# Fitting a minibinder to streptogramin A acetyltransferase

Near the start of its sequence, our target, streptogramin A acetyltransferase, presents a helix that mixes greasy and aromatic side chains with lysines. This helix and some nearby loops form the surface covered by our 63-residue minibinder.

Target sequence: MFKKVIKYFHLKIKYNNKKLTLKTLDIPLHSKIGYMNTIEAGVYIDGDFSIGDFSYINRNTILSNVEIGKFTSISSNCSLGGFEHPIGFFTTHPILFNSHYGAKRVLKILSKKTIIGNDVWIGHGAIVKQGITISDGAVVAAGSVVTKDIPSYEIWGGVPAKKIKDRNITNFPYDNIKWWDLKLERIQEWSEY

Starting binder: SILEEMREELGLDDDQYEILERELEKLARKLGMDDSSDEEVIERAQEIFDSGSPVLEAIIKSN

Predicted complex (target, then binder):
Amino acid sequence: MFKKVIKYFHLKIKYNNKKLTLKTLDIPLHSKIGYMNTIEAGVYIDGDFSIGDFSYINRNTILSNVEIGKFTSISSNCSLGGFEHPIGFFTTHPILFNSHYGAKRVLKILSKKTIIGNDVWIGHGAIVKQGITISDGAVVAAGSVVTKDIPSYEIWGGVPAKKIKDRNITNFPYDNIKWWDLKLERIQEWSEY
Amino acid sequence: SILEEMREELGLDDDQYEILERELEKLARKLGMDDSSDEEVIERAQEIFDSGSPVLEAIIKSN
Repeated sequence: MFKKVIKYFHLKIKYNNKKLTLKTLDIPLHSKIGYMNTIEAGVYIDGDFSIGDFSYINRNTILSNVEIGKFTSISSNCSLGGFEHPIGFFTTHPILFNSHYGAKRVLKILSKKTIIGNDVWIGHGAIVKQGITISDGAVVAAGSVVTKDIPSYEIWGGVPAKKIKDRNITNFPYDNIKWWDLKLERIQEWSEY
Repeated sequence: SILEEMREELGLDDDQYEILERELEKLARKLGMDDSSDEEVIERAQEIFDSGSPVLEAIIKSN
């Protein structure tokens, strides 16, 4: 049986009217994918996954149990979310919680959901710890390791990531508008500049 | 089965499902084994789809 071919057509039909550009089959079938997304080659996604309109995930990025908003840019070679070993037992090795090693009681350890907002830019090679919220308009500098939530419109970077500065937005005519919720025609009017 | 899950999600009737099963089996035979890379599978399947499968197109347009 040709499982990849069947999966391809399942996804193609499911998302045909969403204008999805999909270059990997390593995504959950129960994903919730919005309009006009691109998911590049080498991307691997497991757990629960959702992504809003006009976002993209670039090459070789790994996501585990992640929710992503609209107009969000996820660069190449990032790692968002992911399983963490318990550190409070006598060992961190999965011998205590994985049946592959004969664990007598399989400890269910669930990754926490990682939430990426709207209009977020996550730079190349960034790592985001599980259970983190990166709020609307935030920026994560390339190569950063994010271990704490990032407030809206803040730029963070480093290992561990820390606030660098606020975004300086000078050409938006409307205060307090979530522009990513506007109709596409309205958004495009501003691109004339 | 994977095909039955697909039928339920897409709301296909018996005729549509029979046609879908037949067309996917033909395409799977052309593409070969599951050990091809995801990119190779996607590219080759898209080329065959673009070269004309009016039945698959009809099913897609109905969704």

Every structure and binding change here is computed by a model, not measured. Each variant is compared with its parent, the best design so far.

## 1. Glu39Ser

The model cannot place the starting binder confidently, so Glu39, in the binder's third helix, has no assigned partners. Would Glu39Ser be predicted to bind more weakly than the parent, or more strongly?

Probably neither; they are roughly equal. The placement stays uncertain, and we keep the parent.

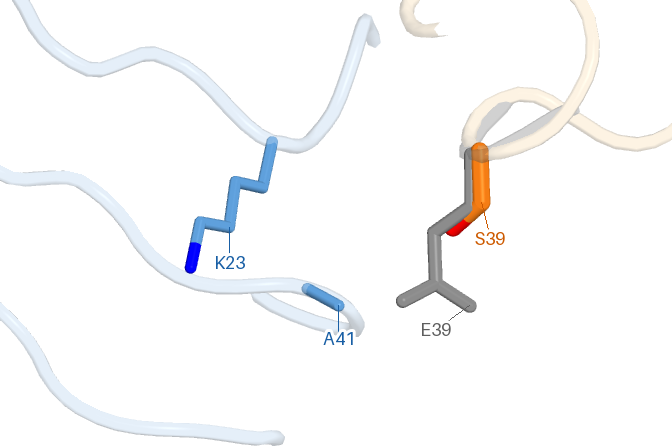
Glu39Ser near target Lys23 and Ala41, with the old side chain gray, the new one orange and target residues blue. Dashes in these pictures mark polar contacts in a single prediction; the description keeps to bonds found in a majority of the models.

## 2. Ala28Gly + Asn63Asp

Binder Ala28 lies in the second helix and Asn63 at the chain's end, neither with reliable contacts. Does Ala28Gly + Asn63Asp leave predicted binding better or worse?

Neither; it looks about equal. There is still no dependable interface to interpret, and both mutations are dropped.

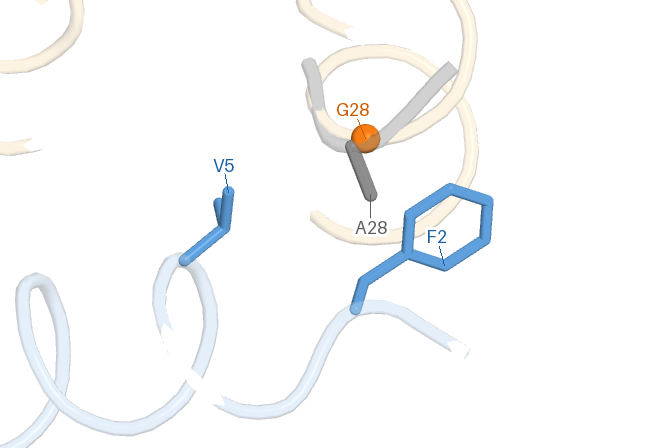
Ala28Gly with target Phe2 and Val5.

## 3. Ser36Gly

Ser36 sits in a binder loop, also without assigned partners. Would Ser36Gly count as an affinity-maturing change?

No, computed affinity stays flat. The Gly36 backbone hydrogen-bonds to target Lys4, but this brings no evident advantage, so serine stays.

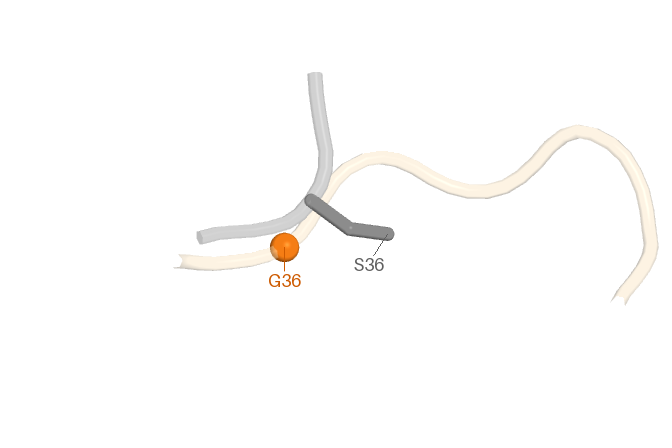
Ser36Gly, with no target residue near enough to draw.

## 4. Ala45Leu

Ala45 is a small residue in the binder's third helix, with no trustworthy contacts in the parent. Is binding lost with Ala45Leu?

No, the model predicts a gain. Leu45 rests against target Val5 and Tyr8. Its longer hydrophobic side chain plausibly reaches a patch that alanine cannot, giving the binder an anchor. This variant becomes the parent.

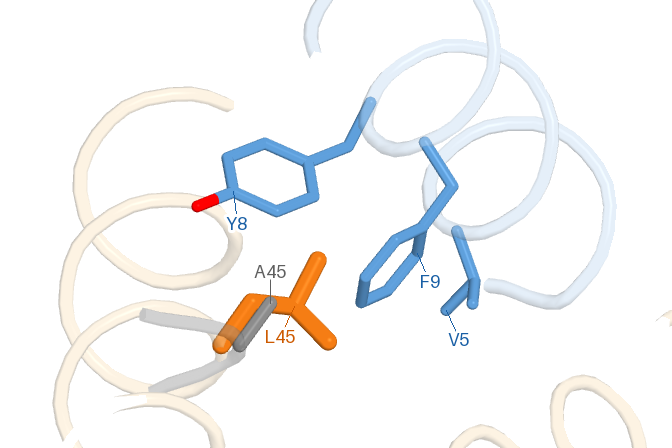
Ala45Leu with target Val5, Tyr8 and Phe9.

## 5. Ala28Met

In the new parent, binder Ala28 lies against target Phe2. Is the Ala28Met version a better binder?

No, it is predicted to be poorer, and its position on the target becomes uncertain. Methionine may be too bulky where the helices approach closely. Alanine stays.

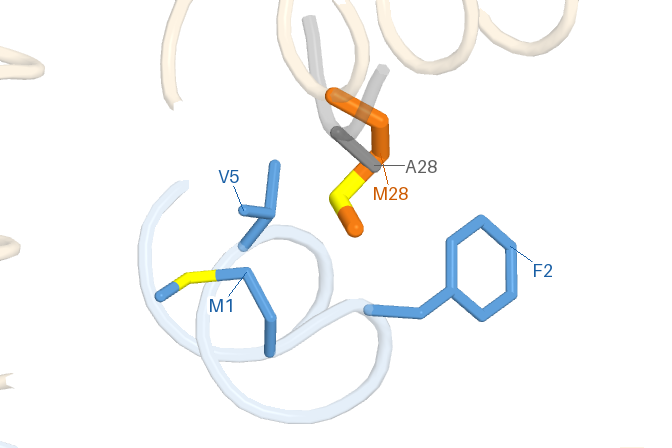
Ala28Met with target Met1, Phe2 and Val5.

## 6. Leu24Met

Leu24, in the binder's second helix, nestles among target Val5, Ile6 and Phe9. How does binding shift, if at all, with Leu24Met?

In the model, it hardly shifts. Methionine keeps the same partners, although binder Met6 loses touch with target Phe9. A similarly sized hydrophobic side chain seems to do the same job, and the parent stands.

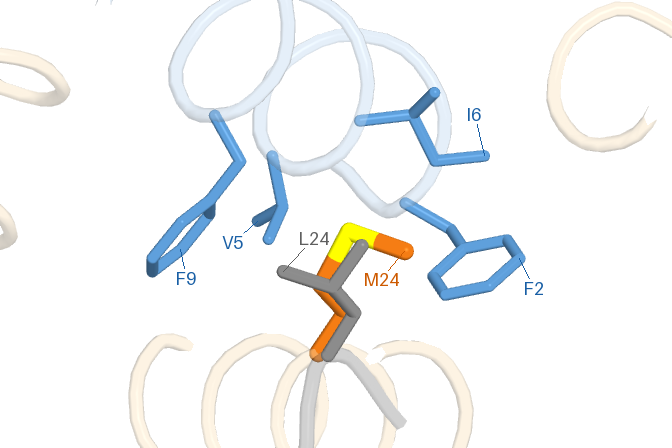
Leu24Met among target Phe2, Val5, Ile6 and Phe9.

## 7. Leu3Phe

Leu3, in the binder's first helix, leans on target Ile6. Should we expect Leu3Phe to bind more weakly or more strongly?

Probably neither; the predictions are about level. Phenylalanine still meets Ile6. Elsewhere, binder Leu20 picks up target Phe9, while binder Leu27 trades Phe9 for Val5. Packing seems rearranged without being improved, so we keep leucine.

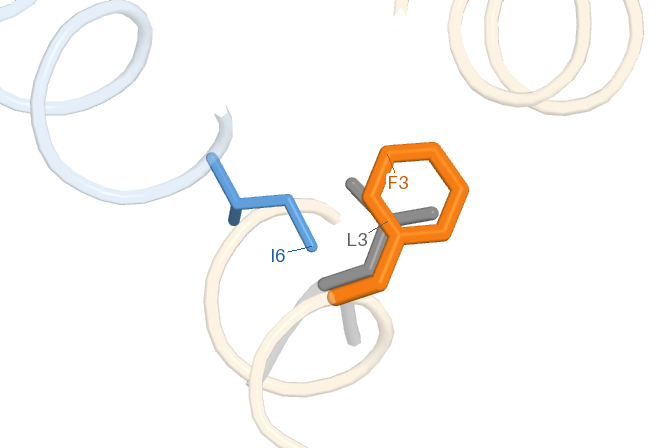
Leu3Phe beside target Ile6.

## 8. Ser53Phe

Ser53, in a binder loop, makes no consistent contact with the target. Does Ser53Phe leave binding better or worse?

Better, by the model's estimate. Phe53 meets target Phe9, and the binder gains contacts from Leu27 to target Val5, Ala28 to Met1 and Leu56 to Ile13. Binder Ser36 and Val41 let go of target Lys4, and binder Asp38 loses its hydrogen bond to the backbone of target Leu25. Burying more hydrophobic surface probably outweighs those losses, and Ser53Phe is carried forward.

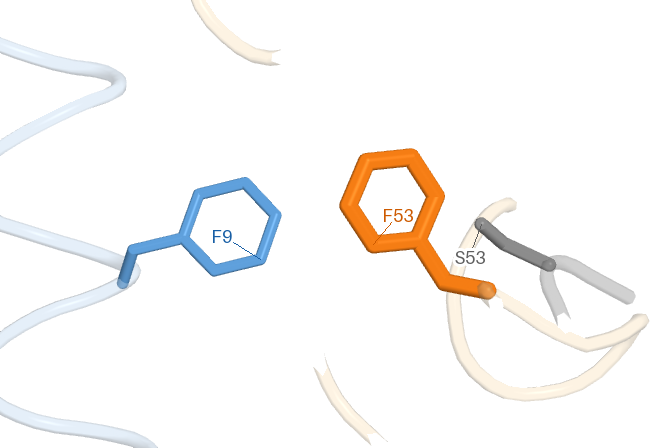
Ser53Phe beside target Phe9.

## 9. Ile2Asn

Ile2, in the binder's first helix, touches target Ile6, Lys7 and Leu29. Would Ile2Asn mature affinity?

No, it erodes predicted affinity. Asparagine only grazes target Lys3 and Ile6. The contacts that binder Leu27, Ala28 and Leu56 just gained disappear, while Ser36 and Val41 return to target Lys4. A small polar side chain probably suits this greasy spot poorly, and the mutation is dropped.

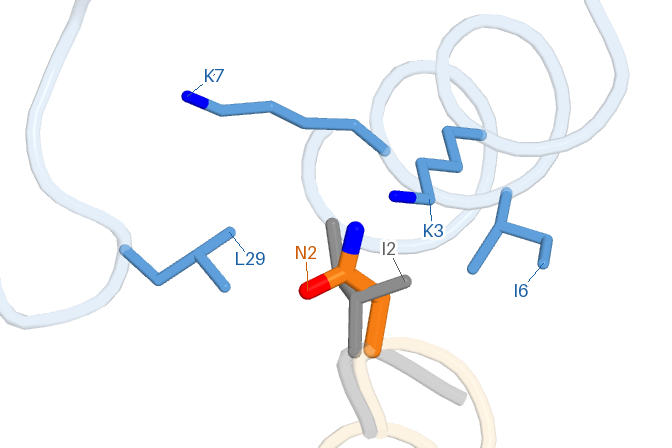
Ile2Asn with target Lys3, Ile6, Lys7 and Leu29.

## 10. Ile2Phe

The parent still holds Ile2 against target Ile6, Lys7 and Leu29. Is binding lost with Ile2Phe?

No, it is predicted to be preserved. The ring settles against target Lys3 instead, and binder Ile59 loses contact with target Ile13. Set beside asparagine, this suggests that hydrophobic character matters more here than exact shape. The parent is unchanged.

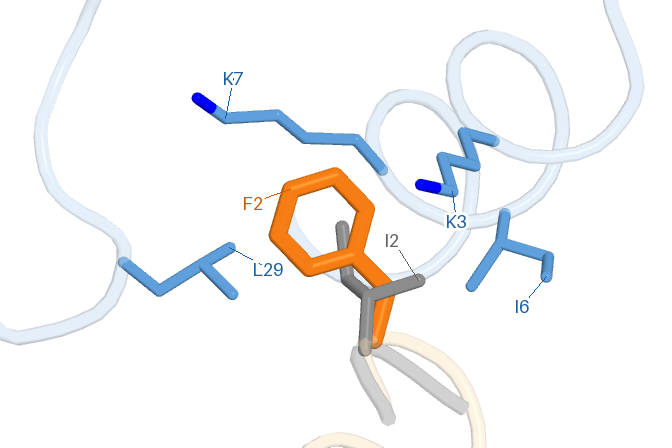
Ile2Phe with target Lys3, Ile6, Lys7 and Leu29.

## 11. Glu9Ala + Leu24Pro

Glu9, in the binder's first helix, lies against target His10 and Lys14, with a hydrogen bond to the former and a salt bridge to the latter. Binder Leu24 covers target Val5, Ile6 and Phe9. Does Glu9Ala + Leu24Pro make a better binder?

No, it is predicted to be far poorer, and the model no longer places it reliably. Alanine cannot make glutamate's polar interactions, and proline, lacking a backbone amide hydrogen, may disrupt the second helix. Either or both could be responsible, and neither is kept.

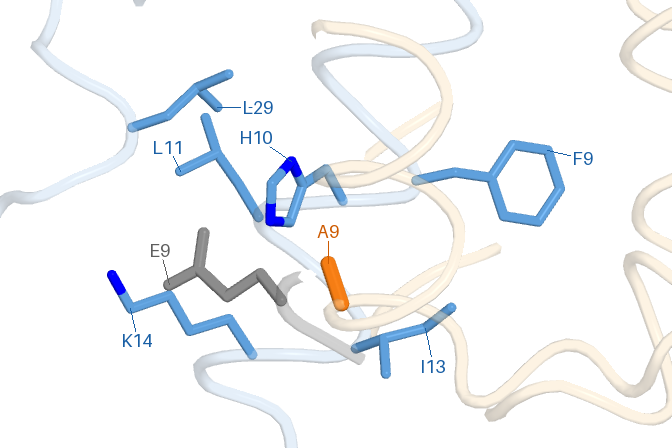
Glu9Ala, overlaid on the earlier design's pose, with target residues including Phe9, His10, Ile13 and Lys14.

## 12. Ile2Leu + Leu10Phe

Along the binder's first helix, Ile2 contacts target Ile6, Lys7 and Leu29, while Leu10 contacts target His10 and Ile13. Which way, if any, does binding shift with Ile2Leu + Leu10Phe?

Predicted binding shifts sharply upward. Leu2 sits against target Lys3 and Ile6, Phe10 spans target His10, Ile13 and Lys14, and binder Leu45 now also reaches target Phe9. The broad ring may cover this end of the helix more fully, but the mutations arrive together, so neither earns sole credit. Both enter the parent.

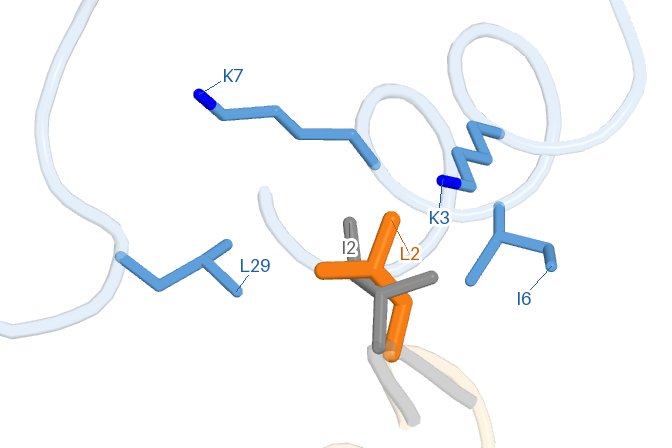
Ile2Leu with target Lys3, Ile6, Lys7 and Leu29.

## 13. Met33Asn

Met33, in a binder loop, only brushes target Met1. Would Met33Asn bind more weakly than the parent, or more strongly?

More weakly, the model suggests. Asparagine brushes Met1 too, so the local contacts don't explain the decline. Farther away, binder Leu27 and Leu45 lose target Phe9, and Glu9 loses its packing against target Lys14. Binder Leu20, Asp38 and Phe49 gain target Phe9, Leu25 and Tyr8, respectively. Methionine may help position the binder's helices, and it stays.

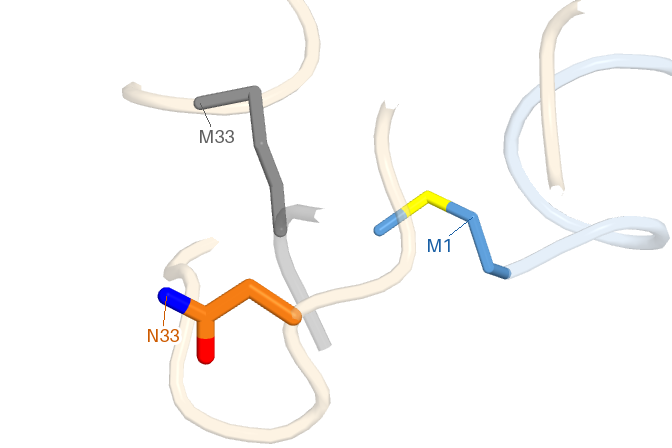
Met33Asn near target Met1.

## 14. Phe10Tyr

Binder Phe10 lies across target His10, Ile13 and Lys14. Does adding a hydroxyl with Phe10Tyr leave binding better or worse?

Far worse, according to the prediction. Tyrosine keeps His10 and Ile13 but loses Lys14, and binder Glu9 loses both its packing and its salt bridge with that lysine. Binder Leu45 also leaves target Phe9, though Leu2 gains target Leu29. The polar hydroxyl may be hard to accommodate, unsettling the neighboring interactions. We keep phenylalanine.

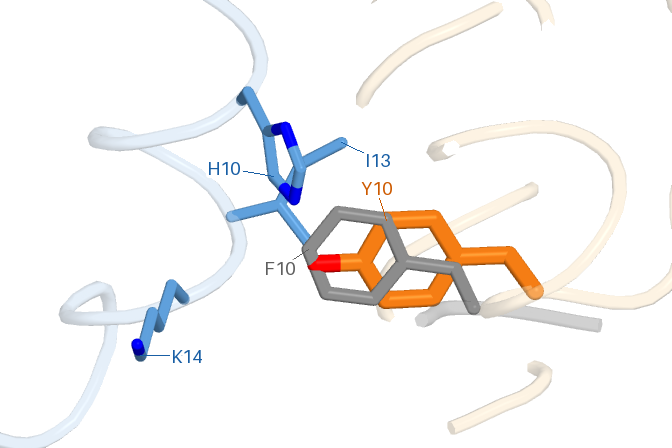
Phe10Tyr with target His10, Ile13 and Lys14.

## 15. Glu39Pro

Binder Glu39 now rests on target Ala41 and forms a salt bridge with target Arg59. Would Glu39Pro be an affinity-maturing change?

No, computed affinity falls steeply. Proline scarcely reaches Ala41 and cannot form the salt bridge. Binder Leu31 loses target Met1, and binder Asp38 loses its salt bridge to target Lys4, although it also escapes the like charge of target Asp26.

Lost charge pairing and a constrained backbone may both contribute. Serine is neutral here in variant 1, but that parent has no settled interface to disturb. Glutamate stays.

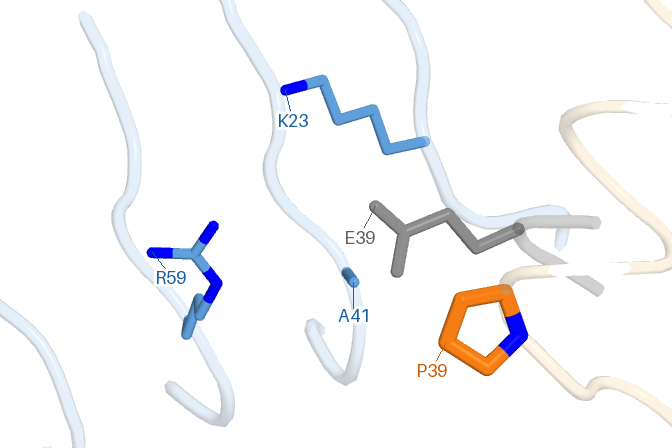
Glu39Pro with target Lys23, Ala41 and Arg59.

## 16. Glu5Thr

Glu5, in the binder's first helix, makes only glancing contact with target His10 and Leu29. Is binding lost with Glu5Thr?

No, it is expected to hold about steady. Threonine sits against His10 without clear benefit, suggesting a tolerant position at the rim. The parent is retained.

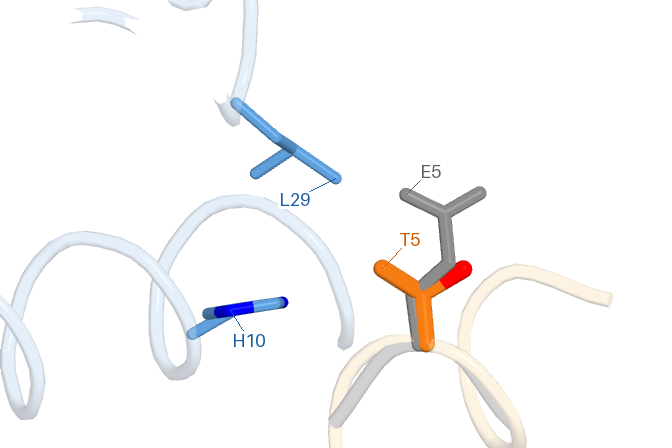
Glu5Thr with target His10 and Leu29.

## What this target wants

The best design is variant 12, carrying Ile2Leu + Leu10Phe + Ala45Leu + Ser53Phe. It is predicted to bind far better than the start, with a confidently modelled interface.

Final binder: SLLEEMREEFGLDDDQYEILERELEKLARKLGMDDSSDEEVIERLQEIFDSGFPVLEAIIKSN

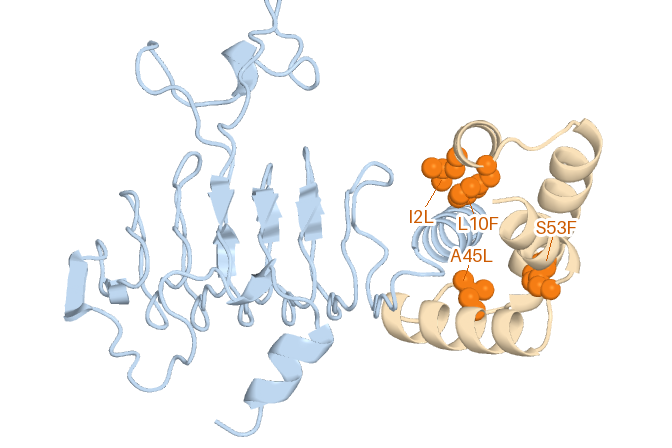
The final complex, with the target pale blue, the binder pale orange and side chains that differ from the start as orange spheres.

The predictions favor hydrophobic coverage of the target helix, centered on its Phe9. Binder Leu45 against target Val5, Tyr8 and Phe9, and binder Phe53 against Phe9, each help when introduced alone. Binder position 24 accepts leucine or methionine, and the fourth helix covers target Ile13. In the binder's first helix, Leu2 and Phe10 are favored as a pair.

Around this core, the modelled interface pairs binder acids with target bases: Glu9 with Lys14, Asp38 with Lys4 and Glu39 with Arg59. Binder Gln46 adds hydrogen bonds to target Tyr8 and Lys12.

On the binder, the predictions argue against polar asparagine at 2 or 33, bulky methionine at 28 and a tyrosine hydroxyl at 10. They also discourage proline in the contacting helices, clearly at 39 and possibly at 24, where it is tested only alongside another mutation.